# Designing a minibinder against an MPN domain-containing protein

The target is an MPN domain-containing protein from Gammaproteobacteria.

Target sequence: MCHRLRAAAAAEPTREVCGLIGARDGVAVAHYPITNVAPDASRRYHMDPAAQIGAFRAMRLRGETLAAIYHSHPNGPPRPSPRDLREWAYPAALCLIIGLADGRARLQAWRWTPAGFIAHRLPVLRRA

Starting binder sequence: MTAEEMFDKVIALLKKLAEEEPDNKAVKDAVEDFEVAAEVQKEEGAKPQAVKKMMKAVLEKVPPSEKVEKAKKIVEEGLQ

Predicted complex (target, then binder):
């Protein structure tokens, strides 16, 4: 899974990519890339709401749950921004960020808490 | 109104519309997609603003009708 996410981010190095990760029995089994419909996609992401519904419907049909949401930082580190924290809409999901700032796709995982994001150890993708 | 009450009202409206237009795939798909949105709010703990955006997108795909316009108003007013 991690190699797929790093590859997806590296393939579009000038804009933020995003999507959902479905899991079954605590194991990441599905990658759902979602179109970024933000007007300033080089610095923000906004998952297409219709595509989100489609992904959740596919998860329901396959017996999956939402494990993680990922996005990339074309010009930044794999750390959540103040905007990422402010706009996080799925408290139980892991936040996966792929940073491209140092010429390599670096993936880090974060768990949301009311006090902010805290680092989460990979490779285990479990909901908080 | 609670989120659950809002979902129940909208799904009931769309199910009635589906009964009136049994060959309308867009209406049938909207019923399923609203049921998915309700599950996402309940099971995944999605915040109201994300759920509201998804529901608006679902309703924009359905041909205009009195029931659809009523559903849009319920969604607009039912999640704060």
């Amino acid at each position: 899974m991690c190699h797929r996410l790093r590859a997806a981010a590296a393939a579009e190095p000038t804009r933020e990519v995003c999507g959902l990760i479905g899991a079954r029995d605590g194991v990441a089994v599905a990658h759902y890339p979602i179109t970024n419909v933000a007007p300033d996609a080089s610095r923000r992401y906004h998952m297409d709401p219709a595509a989100q519904i489609g992904a959740f419907r596919a998860m329901r049909l396959r017996g999956e749950t939402l494990a993680a949401i990922y996005h990339s930082h074309p010009n930044g580190p794999p750390r959540p921004s103040p905007r990422d924290l402010r706009e996080w809409a799925y408290p139980a999901a892991l936040c996966l960020i792929i940073g491209l700032a140092d010429g390599r796709a670096r993936l880090q995982a974060w768990r949301w808490t009311p006090a902010g994001f805290i680092a989460h150890r990979l490779p285990v993708l479990r909901r908080a | 109104m609670t989120a659950e009450e809002m979902f129940d009202k909208v799904i009931a409206l769309l199910k009635k519309l589906a009964e009136e237009e049994p060959d309308n795939k867009a209406v049938k798909d909207a019923v399923e997609d609203f049921e998915v949105a309700a599950e996402v709010q309940k099971e995944e703990g999605a915040k109201p603003q994300a759920v509201k955006k998804m529901m608006k997108a679902v309703l924009e795909k359905v041909p205009p009708s009195e029931k659809v316009e009523k559903a849009k108003k319920i969604v607009e007013e039912g999640l704060q």

All structures and outcomes here are computed predictions, and none has been confirmed by experiment.

## Helix 2 and the loop that follows

The first mutant combines the binder edits Val40Ile and Ala46Gly, and it scores below the starting design. In helix 2, Ile40 keeps valine's contact with target Phe56 and also reaches target Arg60. In the following loop, Ala46 rested against target Tyr90, which glycine only grazes. Binder helix 3 also loses some contacts with target Pro49 and Ala50, so the binder may have shifted, though either edit could be responsible.

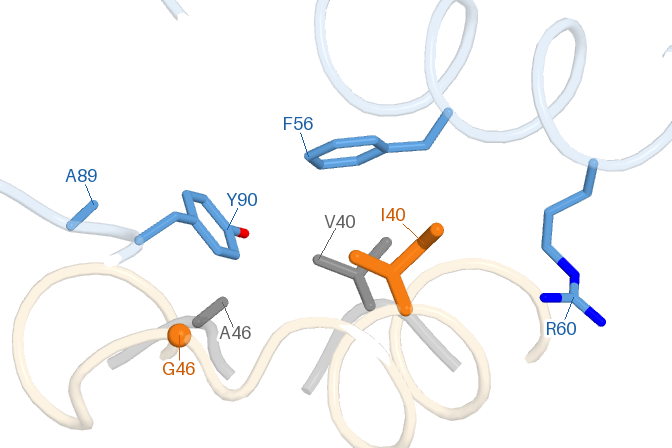
Val40Ile and Ala46Gly beside target Phe56, Arg60, Ala89 and Tyr90, with old side chains in gray, new ones in orange and target residues in blue. Dashes in these pictures mark polar contacts in a single prediction; the discussion ignores those that don't recur across predictions.

Val36Arg with Glu39Lys ranks far lower than the starting design. Binder Val36 lay against target Phe56 and Arg57, while binder Glu39 formed a salt bridge with target Arg60. The mutant cannot be placed reliably on the target. Repulsion is a likely cause, since two positive side chains now occupy positions that faced arginines.

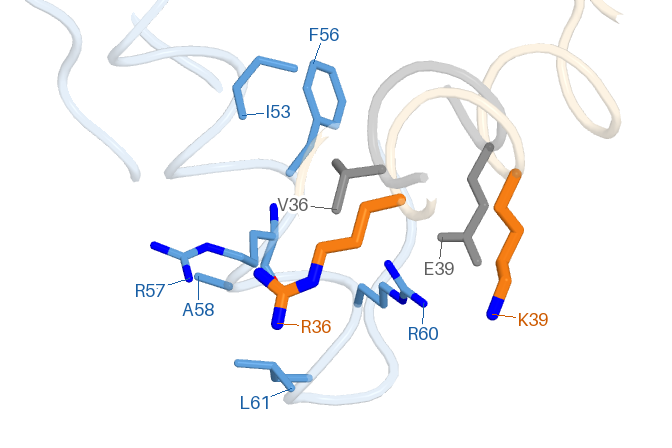
Val36Arg and Glu39Lys, laid onto the earlier design's pose, near target Phe56, Arg57 and Arg60.

Ala46Leu alone scores below the starting design. Leucine still meets target Tyr90, but binder helix 3 loses contacts with target Pro49, Ala50 and Gln52. The larger side chain may pry that helix away.

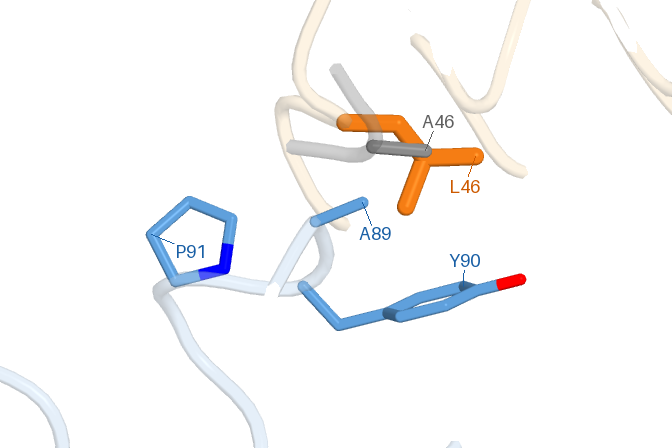
Ala46Leu beside target Ala89, Tyr90 and Pro91.

A mutant carrying Glu32Asp, Val36Glu and Glu44Ser also ranks worse than the start. The shorter Asp32 loses the salt bridge to target Arg57, and Ser44 gives up the hydrogen bond to the backbone of target Leu66. Glu36 gains a salt bridge to target Arg60, but binder Glu39 loses its own, so that arginine merely changes partners.

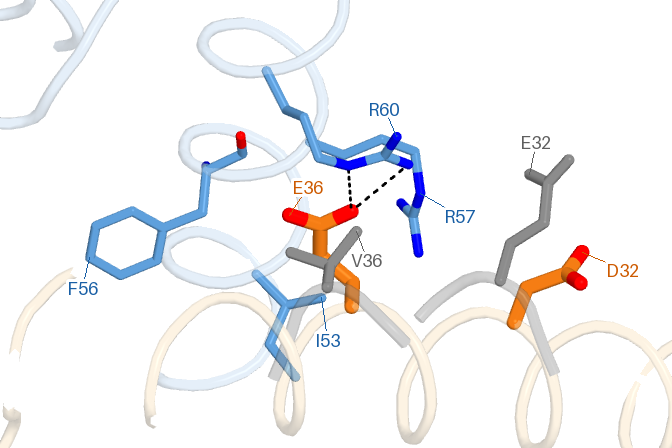
Val36Glu and Glu32Asp beside target Ile53, Phe56, Arg57 and Arg60.

## Helix 3 and its neighbors

Together, Val10Ala, Glu43Lys and Ala57Ser score above the starting design. Binder positions 10 and 43 have no lasting contact with the target before or after. Ala57 sat against target Pro49 and Ala50, whereas serine only brushes these and Ile53. The contacts do not explain the gain, and no edit can be singled out. All three are carried forward in the best design so far.

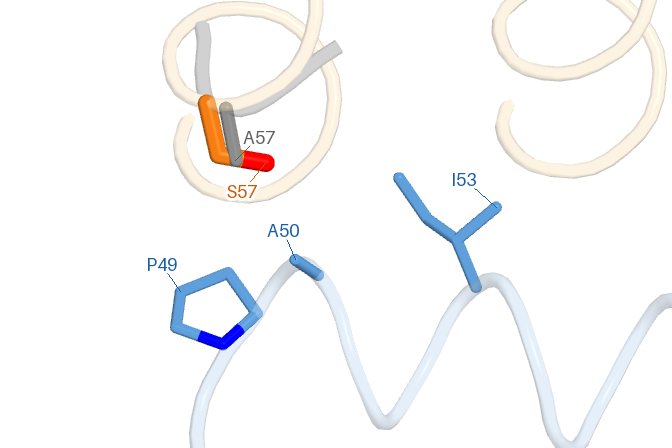
Ala57Ser beside target Pro49, Ala50 and Ile53.

Adding Glu39Phe, Lys47Ile and Met54Leu gives a mutant that ranks far lower. Phe39 lies against target Arg60 but cannot form a salt bridge. Ile47 keeps the backbone hydrogen bond with target Ala89 and loses the bond to the backbone of target Trp88. Binder Met54 spanned target Pro49, Gln52, Ile53 and Phe56, and the shorter leucine misses Phe56. Any of these losses could contribute.

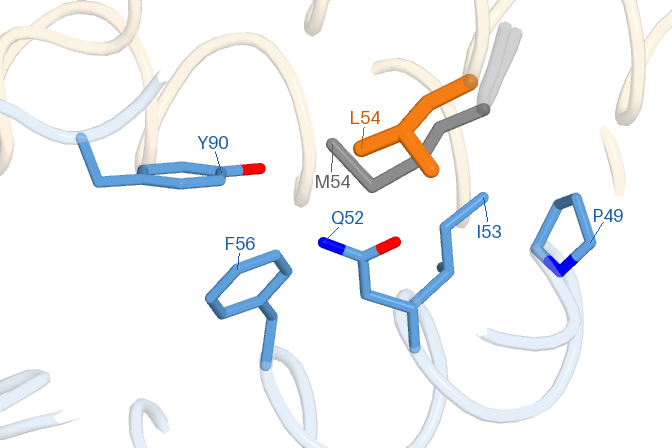
Met54Leu beside target Pro49, Gln52, Ile53, Phe56 and Tyr90.

Glu39Leu with Met54Arg scores far below the best design so far. The prediction finds no dependable binding arrangement. Leucine removes the charge that paired with target Arg60, and arginine brings a charge to a largely nonpolar patch, where burying it is probably costly.

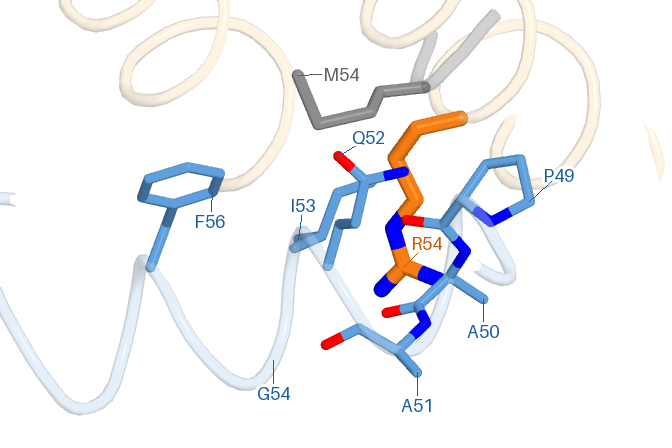
Met54Arg, laid onto the earlier design's pose, near target Pro49, Gln52, Ile53 and Phe56.

The combination of Asp33Glu, Glu39Asp and Met54Val ranks far worse as well. Both acidic edits preserve charge, yet Glu33 loses the salt bridge to target Arg57 and Asp39 loses the one to target Arg60. Side-chain length therefore seems to matter along with charge. Of methionine's four target partners, Val54 retains only Ile53.

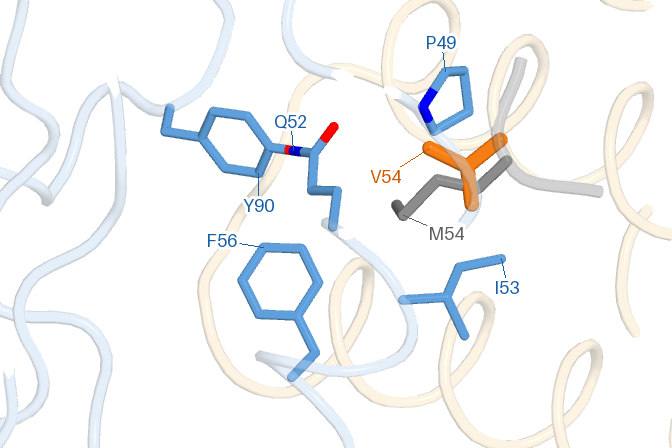
Met54Val beside target Pro49, Gln52, Ile53, Phe56 and Tyr90.

Back in the binder loop, Ala46Met scores far below the best design so far. Methionine touches target Tyr90 just as alanine did, so the contacts do not account for the drop. Together with the leucine result, it suggests that this position accommodates bulk poorly.

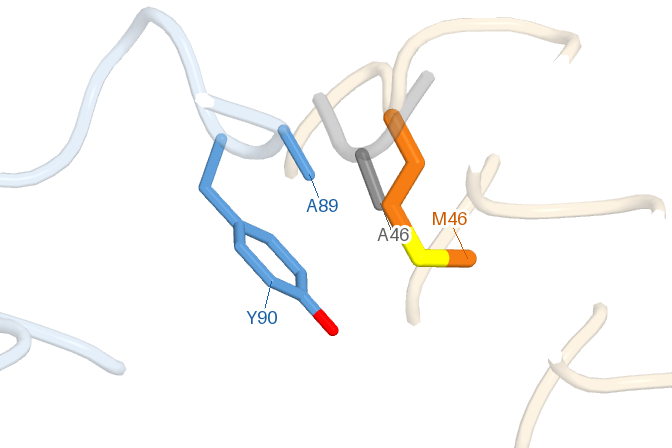
Ala46Met beside target Ala89 and Tyr90.

With Lys53Leu and Met54Tyr, the mutant ranks far lower. Its placement on the target is uncertain. Binder Lys53 only skimmed target His46 and Pro49, so suspicion falls more on position 54, where a rigid ring may not fit the space that flexible methionine filled. The paired edits leave this unproven.

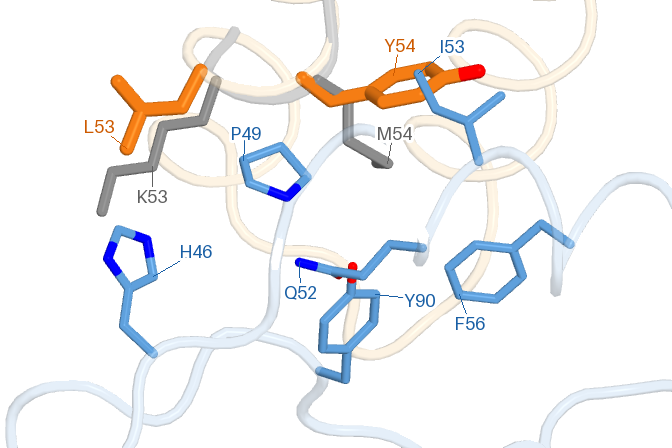
Met54Tyr and Lys53Leu, laid onto the earlier design's pose, near target His46, Pro49, Ile53 and Phe56.

Lys52Val ranks higher than the best design so far and is carried forward. Neither side chain at this helix 3 position keeps a contact with the target, but binder Ser57 now settles against target Pro49. The effect may be indirect, through a small adjustment of the helix.

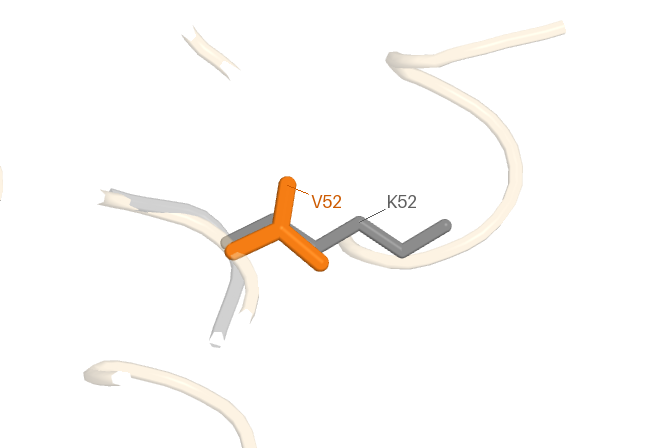
Lys52Val, with no target residue close enough to be drawn.

Val58Tyr, made on this updated design, scores far below it. Binder Val58 made only glancing contact with target Ile53, and with tyrosine the complex is no longer predicted with confidence. A light contact evidently need not mean spare room: the ring may crowd the target or disturb the binder's own core.

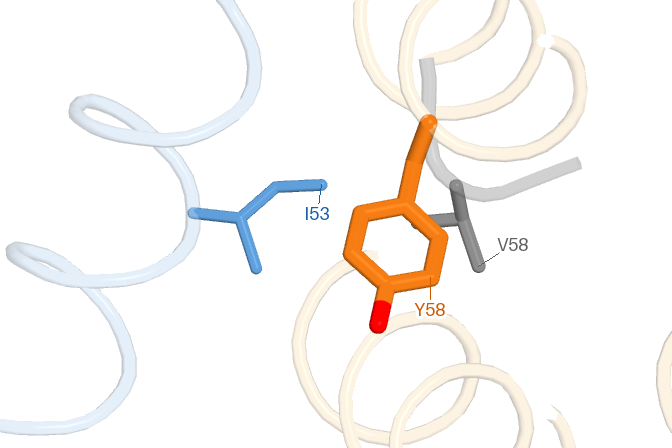
Val58Tyr beside target Ile53.

## The loop region and the start of helix 3

Glu44Ile, Ala46Gly and Ala50Ser together rank far worse than the best design so far. Ile44 trades contacts with target Thr65 and Leu66, including the hydrogen bond, for contact with target Tyr90, which Gly46 no longer touches. Ser50 adds hydrogen bonds to target Gln52 and Tyr90, but binder Lys47 loses its bonds to the backbone of target Trp88 and Ala89. The new bonds apparently do not make up for the loosened loop.

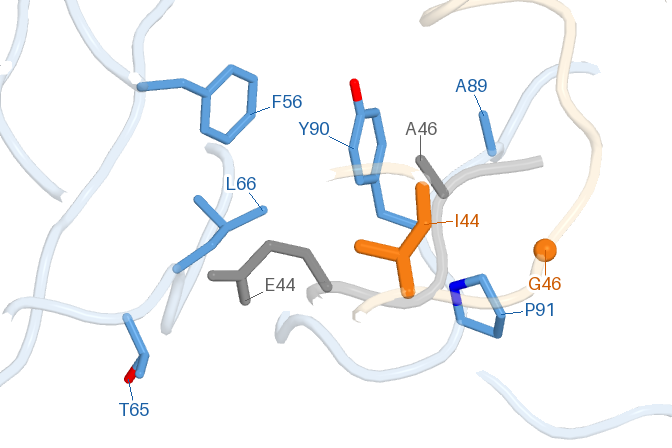
Glu44Ile and Ala46Gly beside target Thr65, Leu66, Ala89, Tyr90 and Pro91.

The mutant with Lys47Arg, Ala50Thr and Met54Ile scores far lower too. Arg47 preserves lysine's contacts, and Thr50 touches target Ala89 as well as Tyr90. Ile54, however, keeps only target Ile53, as valine did. That shrunken contact is the likeliest cause, although the edit is not isolated.

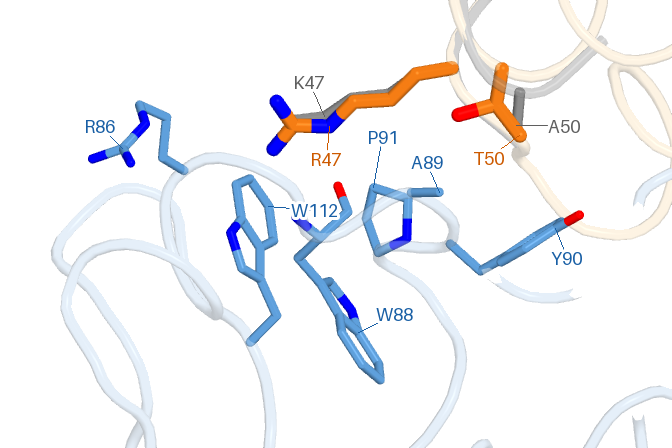
Lys47Arg and Ala50Thr beside target Trp88, Ala89, Tyr90 and Pro91.

Met55Gln ranks below the best design so far. Neither residue has a persistent target contact, so the interface offers no explanation. A polar side chain here may weaken the packing that supports helix 3.

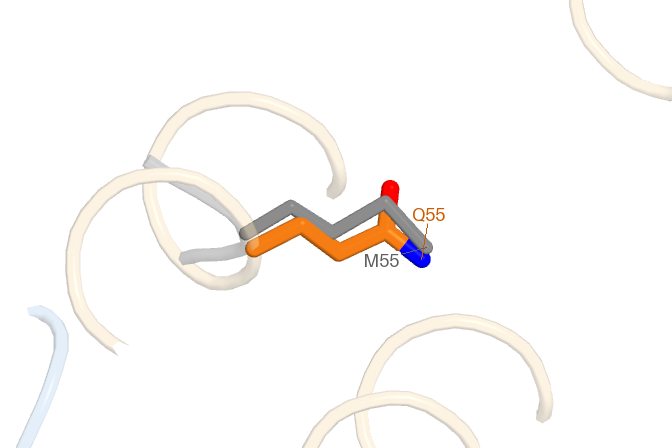
Met55Gln, with no target residue close enough to be drawn.

## The faces of helices 2 and 3

Val36Ile with Gly78Ala scores above the best design so far, and both edits are carried forward. Isoleucine keeps valine's contacts with target Ile53, Phe56 and Arg57 and extends to Arg60. Its extra carbon plausibly covers more nonpolar surface, including the arginines' hydrocarbon stems. Ala78 makes no steady target contact but could stabilize binder helix 4, so the credit cannot be divided.

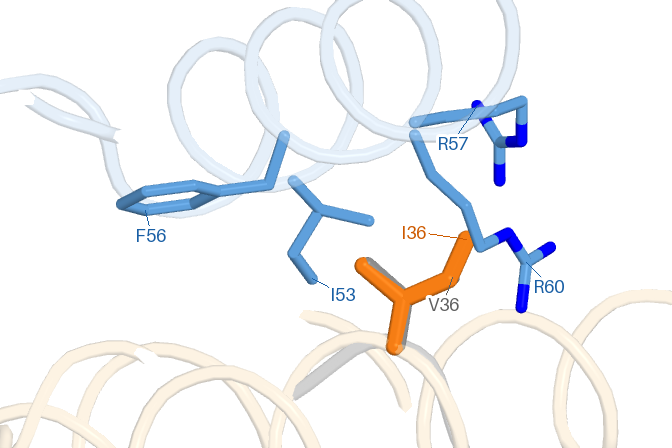
Val36Ile beside target Ile53, Phe56, Arg57 and Arg60.

Ile36Met with Gln49Glu ranks about level with that design and is not kept. Methionine touches the same four target residues as isoleucine, suggesting that either nonpolar side chain can serve. Glu49 loses glutamine's contact with target Ala89, while contact with target Phe56 is lost at binder Met54 and gained at binder Glu44.

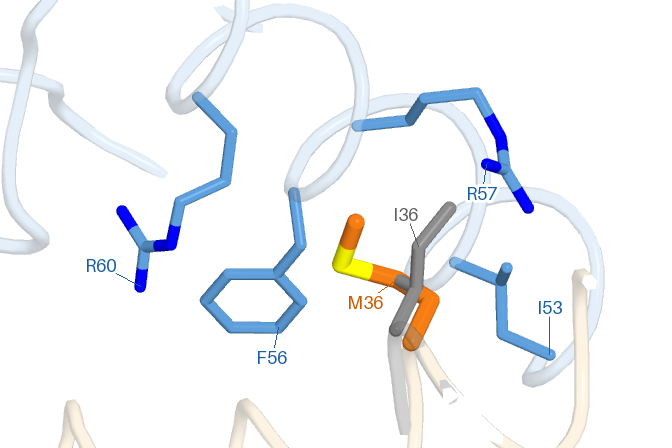
Ile36Met beside target Ile53, Phe56, Arg57 and Arg60.

Val40Arg, Ala50Thr and Ser57Arg together rank lower than the best design so far. Arg40 retains contact with target Phe56 and Tyr90, Thr50 adds target Ala89, and binder Arg57 gains a salt bridge to target Asp48. Meanwhile, binder Glu39 loses its bridge to target Arg60, and binder Glu44 loses its bond to the backbone of target Leu66. These losses may outweigh the new contacts.

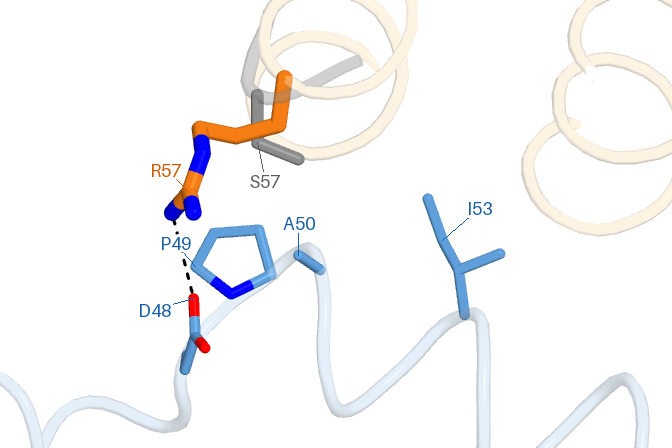
Ser57Arg beside target Asp48, Pro49, Ala50 and Ile53.

## What this target wants from a binder

The best design overall carries Val10Ala, Val36Ile, Glu43Lys, Lys52Val, Ala57Ser and Gly78Ala. It ranks far higher than the start, with a confidently predicted interface.

Final binder sequence: MTAEEMFDKAIALLKKLAEEEPDNKAVKDAVEDFEIAAEVQKKEGAKPQAVVKMMKSVLEKVPPSEKVEKAKKIVEEALQ

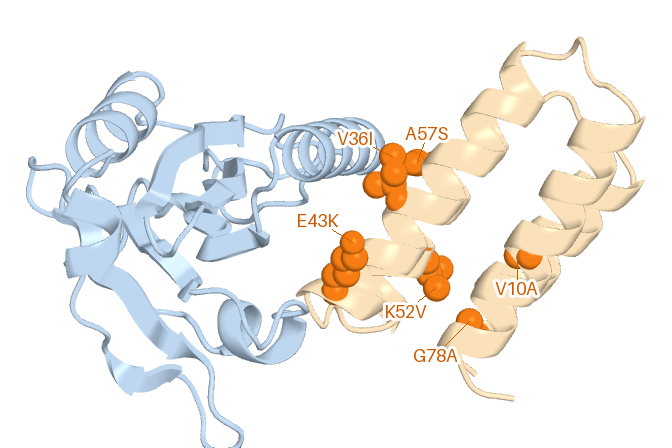
The whole final complex, with the target in pale blue, the binder in pale orange and side chains that differ from the start as orange spheres.

The predictions favor a nonpolar center over target Ile53 and Phe56, formed by isoleucine or methionine at binder position 36, valine at 40 and methionine at 54. Every mutant replacing Met54 scores far lower, although each carries other edits too.

Beside this center, they favor acidic side chains of suitable length: binder Glu32 and Asp33 for target Arg57, and binder Glu39 for target Arg60. Around the loop, the favored arrangement has binder Glu44 bonding to the backbone of target Leu66, the backbone of binder Lys47 pairing with target Ala89, and small alanines at binder positions 46 and 50 against target Tyr90.

The predictions disfavor bulk at binder positions 46 and 58, glutamine at 55, positive charge facing the target's arginines, and new polar contacts that come at the expense of existing ones. They also respond to positions such as binder 52 that lack steady target contact, so the residues behind the interface deserve attention too.